# Variants of an antibody Fv against holo-[acyl-carrier-protein] synthase

The target was holo-[acyl-carrier-protein] synthase from Gammaproteobacteria: MAVIIGIGVDIVDVNRIARLLDRFGYRFLRKILVEREFKAELSERRLAAYLAKQFAAKEAVSKALGTGVRAGVGFRSIKVLRDPYGKPYVELSGQAAEQAEMLGARFIHISLSDERDFAIAYATASSMI

The starting Fv, numbered sequentially along each chain, was: VH: QVQLQESGPGLVKPSETLSLTCTVSGFSVTEKVNHWVRQAPGKGLEWLGVIDHRLETHYNTPFTSRLTISVDTSKNQFSLKLSSVTAADTAVYYCARPTYSAFDHWGQGTLVTVSS VL: EIVLTQSPDFQSVTPKEKVTITCRASQSVYIDVHWYQQKPDQSPKLLIKHASMLQSGIPSRFSGSGSGTDFTLTINSLEAEDAATYYCQQTNDYPFTFGQGTKLEIK

The two are predicted to dock like this:
Amino acid sequence: MAVIIGIGVDIVDVNRIARLLDRFGYRFLRKILVEREFKAELSERRLAAYLAKQFAAKEAVSKALGTGVRAGVGFRSIKVLRDPYGKPYVELSGQAAEQAEMLGARFIHISLSDERDFAIAYATASSMI
Amino acid sequence: QVQLQESGPGLVKPSETLSLTCTVSGFSVTEKVNHWVRQAPGKGLEWLGVIDHRLETHYNTPFTSRLTISVDTSKNQFSLKLSSVTAADTAVYYCARPTYSAFDHWGQGTLVTVSS
Amino acid sequence: EIVLTQSPDFQSVTPKEKVTITCRASQSVYIDVHWYQQKPDQSPKLLIKHASMLQSGIPSRFSGSGSGTDFTLTINSLEAEDAATYYCQQTNDYPFTFGQGTKLEIK
Repeated sequence: MAVIIGIGVDIVDVNRIARLLDRFGYRFLRKILVEREFKAELSERRLAAYLAKQFAAKEAVSKALGTGVRAGVGFRSIKVLRDPYGKPYVELSGQAAEQAEMLGARFIHISLSDERDFAIAYATASSMI
Repeated sequence: QVQLQESGPGLVKPSETLSLTCTVSGFSVTEKVNHWVRQAPGKGLEWLGVIDHRLETHYNTPFTSRLTISVDTSKNQFSLKLSSVTAADTAVYYCARPTYSAFDHWGQGTLVTVSS
Repeated sequence: EIVLTQSPDFQSVTPKEKVTITCRASQSVYIDVHWYQQKPDQSPKLLIKHASMLQSGIPSRFSGSGSGTDFTLTINSLEAEDAATYYCQQTNDYPFTFGQGTKLEIK
């Protein structure tokens, strides 16, 4: 039987992400993403929307782990990747993986969506499928 | 339509303060980051500094003690003050707005001459 | 501070020929390099952003490439109107810096 240990949701304003990209350029992107998450050659609008989705997903996962990003679980310790069919999935490392193990959270599931000005992410942490 | 326009005195005496204003339209001055760039006659472009949507600033190293960038939201303007000017500060001054750090909108530029 | 060095400083080119301008950064700037065209008594005009992305409204004869420290602006079939000074800019780290410029003349 699946046991839900935590859930998280986050919504991100794409325009706020665009402004951070305007001030910090790709340094901001590199603080959020690891190399495996980079998507080269996106248009400006698609890049802001993509980064907004990645940001929301990482926040949602950190909330599902009961810590939030402020509690030492960094954005780069939560990888949000795509399988060959485009389905998003999560790989944890560092403190995020340690927190999941402590909680008995063996499975992280996510769902992402975006609209013109917003990206939303939902995450569950569970002990069983 | 996004537009930026510089205004201010074209002549400033040595040791005084150079003061310029950039009037923006087509966006709120607090919604974007805003930059100042200058170009001495016959020379290349020199980045001076930035003010962001939270009114935090960063200045190019040679100017940290002399440069102030500020915002007047009621007039949709941002401003530059450069104190203790010398002839080396004679330049065309541009205000500029980025999209993701690339400066896609520039003012027309205004020449400021520092001379007795 | 990241120094950008352009090459050449000046080039005189026959119309319809291909032109290549290089920009080298003193340290990695990833793809945070942008290219500007400036004609006499005019403001700079953005051509290429983030190393390779063509700005809206810019003719397709302009292209950019590179990452890390080595960047190239290419004009594939030079037009008379392309006579200008070209600047690269990095925005990877403060202070933002420009290359010294490349003046391009049409023969």

Every structure and binding outcome here was computed, and none was measured.

## VH E31G and VL N92R

The first variant paired two replacements. VH E31 had only grazed target R19, whereas VL N92 had hydrogen-bonded to target R30 and, through its backbone, to target R27. The pair was computed to be unfavorable, and the starting design remained the current lead. No reliable pose emerged. An arginine beside two target arginines may have been repelled, but neither replacement was tested alone.

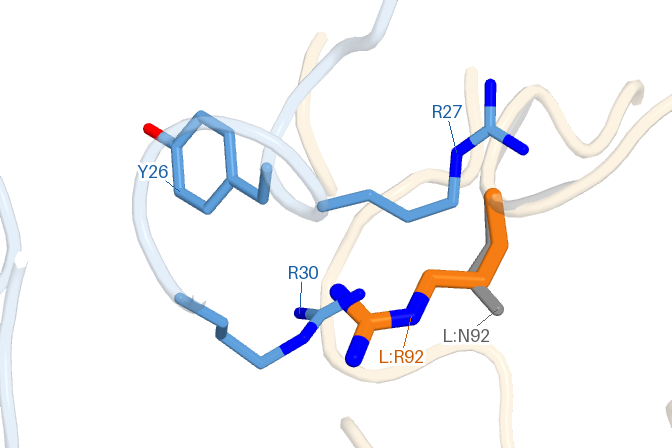
VL N92R laid onto the earlier pose, with the old side chain gray, the new one orange, and target Y26, R27 and R30 blue. Dashes in these pictures mark polar contacts in a single prediction; a bond that most other predictions lack is treated as absent in the text.

## VH D52G

VH D52, in CDR-H2, had lain against target R23 in a salt bridge. With glycine there, the modelled interaction got weaker. The Fv could not be placed with confidence, plausibly because glycine offered the arginine neither a countercharge nor a surface to rest on.

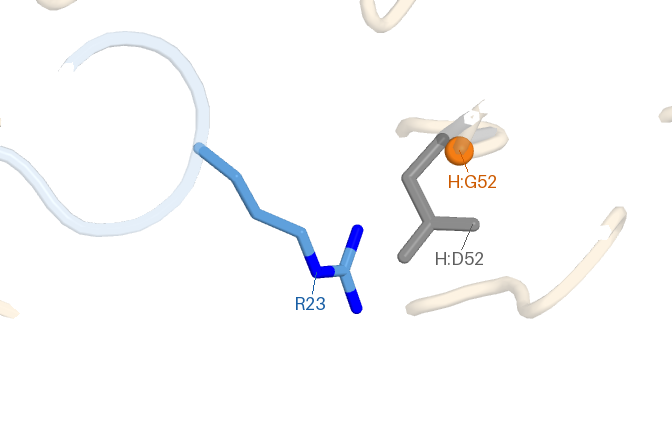
VH D52G laid onto the earlier pose, beside target R23.

## VH Y100S

In CDR-H3, VH Y100 had nestled against target A18, L21, D22 and E44. Its backbone hydrogen-bonded to D22, and its side chain to the backbone of E44. Serine was predicted to be harmful. The pose became uncertain, and so short a side chain probably could not span the surface that the ring had covered.

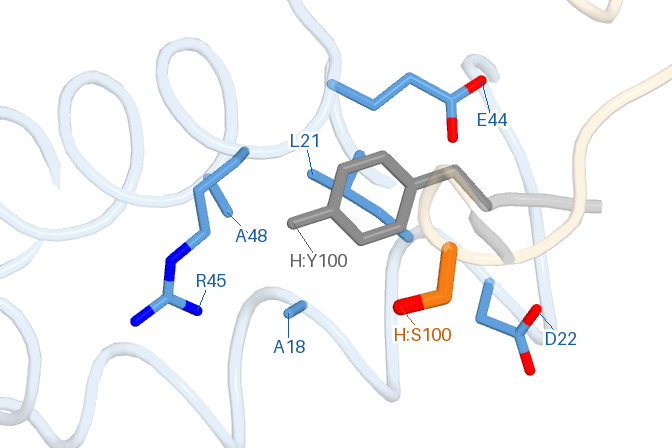
VH Y100S with target A18, L21, D22, E44, R45 and A48.

## VH Y100F and VL I31M

This variant removed the hydroxyl from the same tyrosine and put methionine at VL I31, which had touched target Y26 from CDR-L1. It was inferior to the current lead by the score. No dependable contacts could be read, and this variant alone could not separate the two effects.

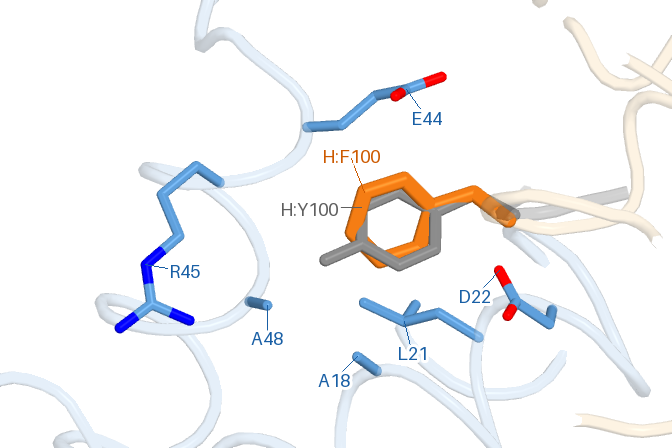
VH Y100F among target A18, L21, D22, E44, R45 and A48.

## VH Y100N and VL H50I

Asparagine replaced VH Y100, while isoleucine replaced VL H50, a CDR-L2 residue resting on target Y26. Together they were expected to hurt. The prediction settled on no clear arrangement. Both positions had given up an aromatic ring, and either loss could have loosened the packing.

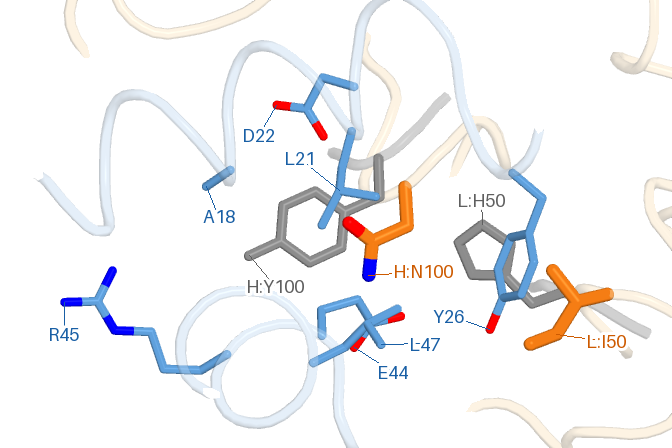
VH Y100N and VL H50I with target A18, L21, D22, Y26, E44, R45 and L47.

## VH Y100F alone

Here the only change was removal of the VH Y100 hydroxyl, the group that had reached the backbone of target E44. This was computed to be unfavorable, and no trustworthy pose was found. The ring alone was apparently insufficient, which suggested that the hydrogen bond helped hold the loop in place.

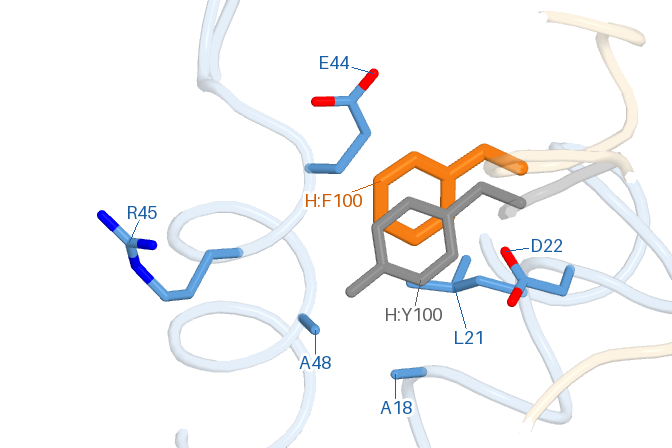
VH Y100F on its own, with target A18, L21, D22, E44, R45 and A48.

## VH T99V

The neighboring VH T99 had leaned on target E44. Valine was predicted to be harmless but no improvement, so threonine stayed. The contact persisted, and since both side chains branch alike, shape probably mattered more here than the hydroxyl.

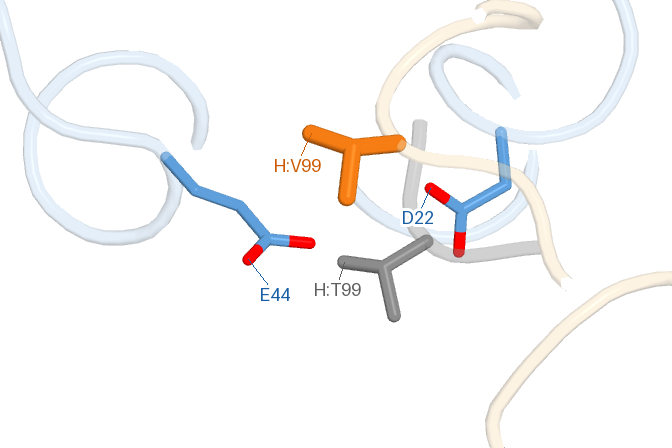
VH T99V near target D22 and E44.

## VH H53Q

VH H53, in CDR-H2, had sat against target R19. With glutamine, the modelled interaction got much stronger, and this variant became the current lead. VH Q53 kept the packing and added a hydrogen bond to the backbone of R19, although the salt bridge from VL D93 to target R27 disappeared. The flexible amide likely reached a backbone group that the stiffer histidine could not.

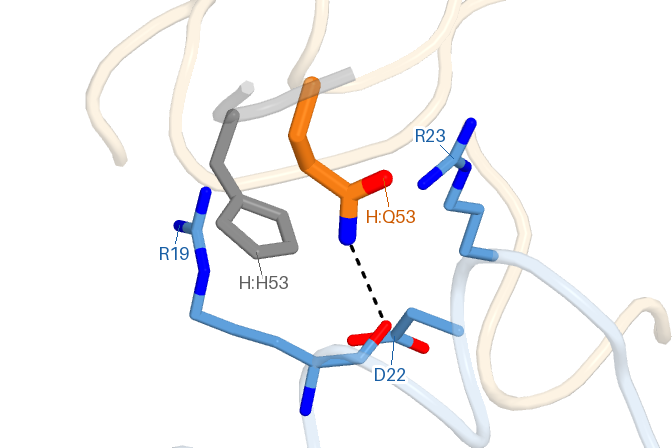
VH H53Q with target R19, D22 and R23.

## VH K32H

VH K32, in CDR-H1, had formed a salt bridge with target D22. Histidine was expected to hurt badly and was not kept. The complex had no convincing pose. Being shorter than lysine and mostly uncharged at neutral pH, histidine presumably could not sustain the bridge.

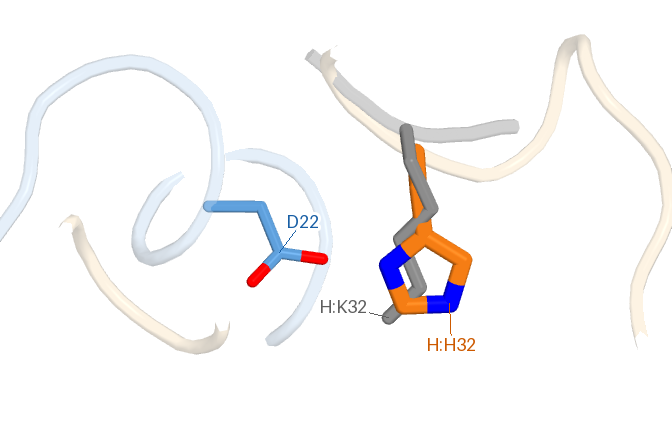
VH K32H beside target D22.

## VH R54E and VL Y30F

VH R54 had pressed against target R23, bringing two positive charges together, and VL Y30 had touched target R30. The double replacement was superior by the score and became the current lead. VH E54 still lay against R23, and VL F30 contacted target Y26 as well as R30, while VL N92 lost its backbone hydrogen bond to target R27. Relief of repulsion and broader aromatic packing were both plausible causes, but neither was isolated.

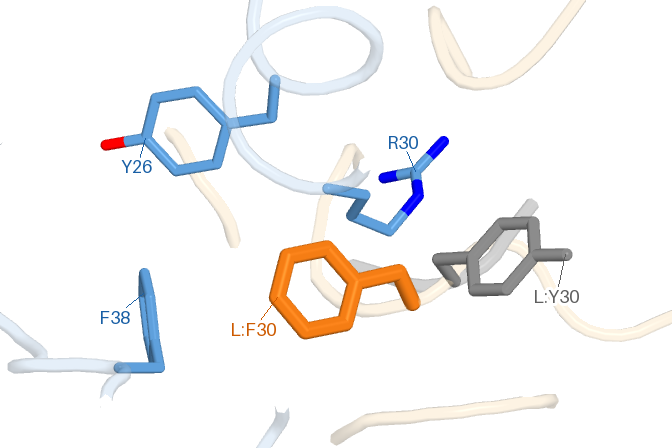
VL Y30F with target Y26, R30 and F38.

## VL M53I

From CDR-L2, VL M53 had reached E41 in a target loop. Isoleucine was predicted to be harmful, so methionine stayed. The new side chain merely brushed target Y26 and E41, suggesting that a shorter, branched residue lacked the necessary reach.

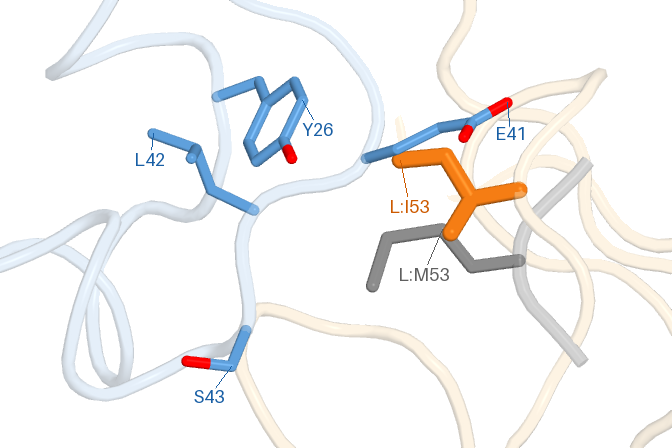
VL M53I near target Y26, E41, L42 and S43.

## VH Y100T and VL D32K

In the current lead, VH Y100 touched target L47 along with its earlier partners, and VL D32 formed a salt bridge with target R30. Replacing both was computed to be strongly unfavorable. No reliable pose remained. Threonine lacked the tyrosine's ring and length, and lysine put a positive charge where R30 had met a negative one, so either could have contributed.

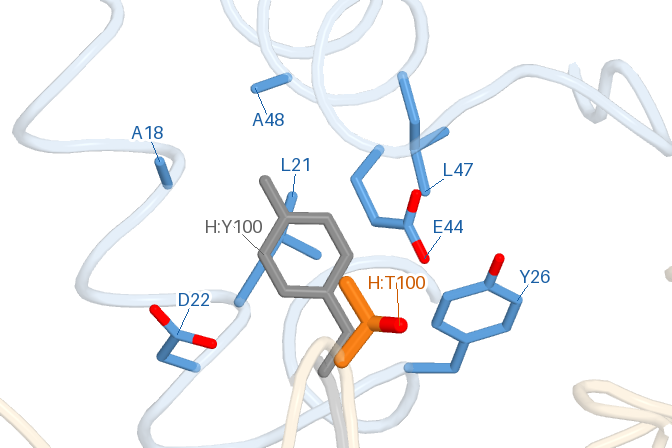
VH Y100T laid onto the earlier pose, with target A18, L21, D22, Y26, E44, L47 and A48.

## VL F96W

VL F96, in CDR-L3, had made only glancing contact with target R27. Tryptophan left the modelled interaction about the same and was not adopted. It found no steady target partner, although VL D93 regained its salt bridge to R27. The position seemed to contribute little directly.

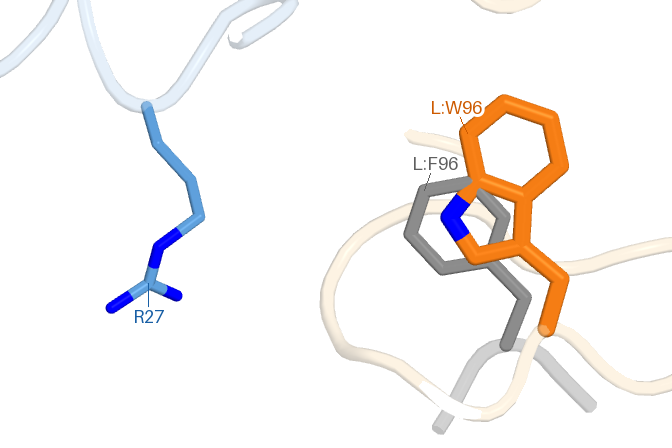
VL F96W near target R27.

## VH S101H

VH S101 had hydrogen-bonded to the backbone of target G25 in the starting design, but in the current lead it only skimmed target F24, G25 and R27. Histidine was predicted to be helpful and was carried forward. It hydrogen-bonded to the backbones of target R23 and G25 and rested against F24 and G25. Elsewhere, VH V33 regained contact with target D22, and VL N92 and D93 recovered their bonds to target R27. The larger polar ring probably filled a gap at the end of the target helix, steadying nearby loops.

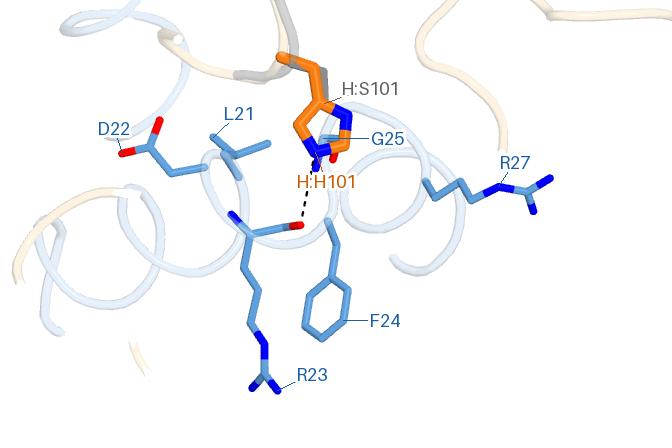
VH S101H with target L21, D22, R23, F24, G25 and R27.

## VL F30Y and VL I31T

VL F30 had contacted target Y26 and R30, and VL I31 had contacted target Y26 and F38. The variant was level with the current lead by the score and was not kept. VL Y30 retained only R30, and VL T31 just grazed Y26 and R30. VL N92 traded its hydrogen bond to target R30 for one to target R27, and VL D93 lost its salt bridge. These thinner contacts did not explain the unchanged outcome.

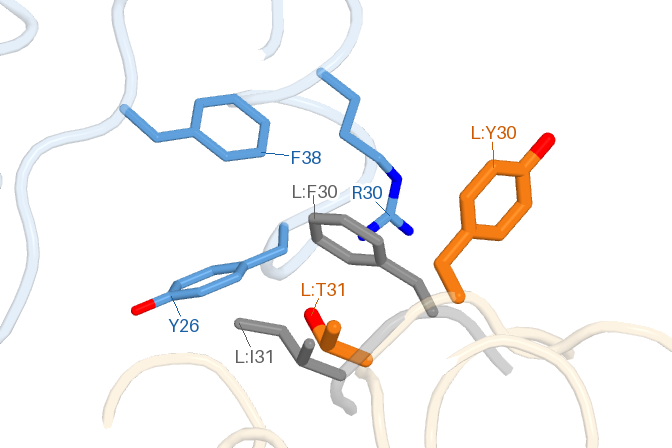
VL F30Y and VL I31T with target Y26, R30 and F38.

## VH E31M

VH E31 had remained at the fringe of target R19. Methionine was computed to be neutral, and the current lead stood. It made no lasting target contact, though VL S52 gained a hydrogen bond to target E41. This tolerance hinted that VL N92R had caused the first variant's decline, but glycine at VH 31 could have had its own effect on the loop.

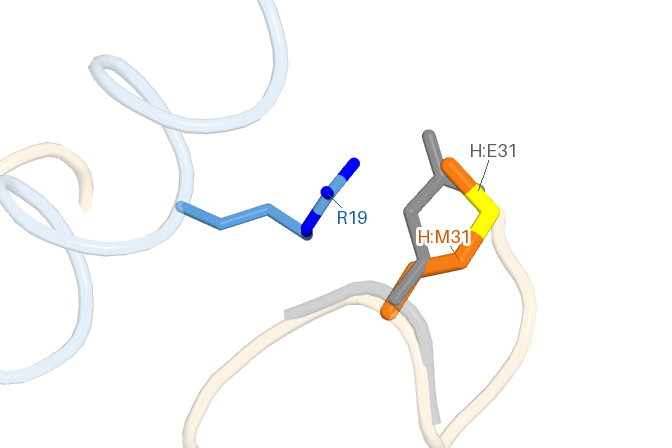
VH E31M beside target R19.

## The final design

The best design overall carried VH H53Q, R54E and S101H with VL Y30F. It was far superior to the start by the score, and its interface was predicted with confidence.

Its sequence was: VH: QVQLQESGPGLVKPSETLSLTCTVSGFSVTEKVNHWVRQAPGKGLEWLGVIDQELETHYNTPFTSRLTISVDTSKNQFSLKLSSVTAADTAVYYCARPTYHAFDHWGQGTLVTVSS VL: EIVLTQSPDFQSVTPKEKVTITCRASQSVFIDVHWYQQKPDQSPKLLIKHASMLQSGIPSRFSGSGSGTDFTLTINSLEAEDAATYYCQQTNDYPFTFGQGTKLEIK

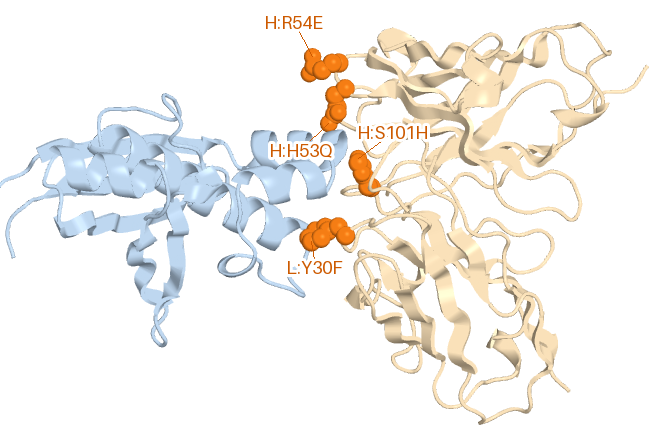
The whole final complex, with the target pale blue, the binder pale orange and the side chains that differ from the start as orange spheres.

## What this target wants from a binder

The predictions favored tyrosine at VH 100, lying across target A18, L21, D22, E44 and L47 with its hydroxyl bonded to the backbone of E44. Every variant that replaced it fared worse, even with phenylalanine. They also favored polar side chains able to reach the target's backbone: glutamine at VH 53 for R19, and histidine at VH 101 for R23 and G25.

Around these, the preferred design matched charges. VH K32 met target D22, and VL K49 met target E44. Acidic VH D52, E54 and E56 faced target R19 and R23, while VL D32 and D93 paired with target R30 and R27, respectively. Of these, only VH K32 and D52 were tested singly. VL F30, I31 and H50 covered target Y26, and the long methionine at VL 53 was preferred to isoleucine against target E41.

The predictions argued against shrinking VH Y100 or removing the charges at VH 32 and 52 and, less directly, against placing positive residues near the target's arginines. VH E31M, VH T99V, VL F96W and the pairing of VL F30Y with I31T were tolerated, but offered no predicted gain.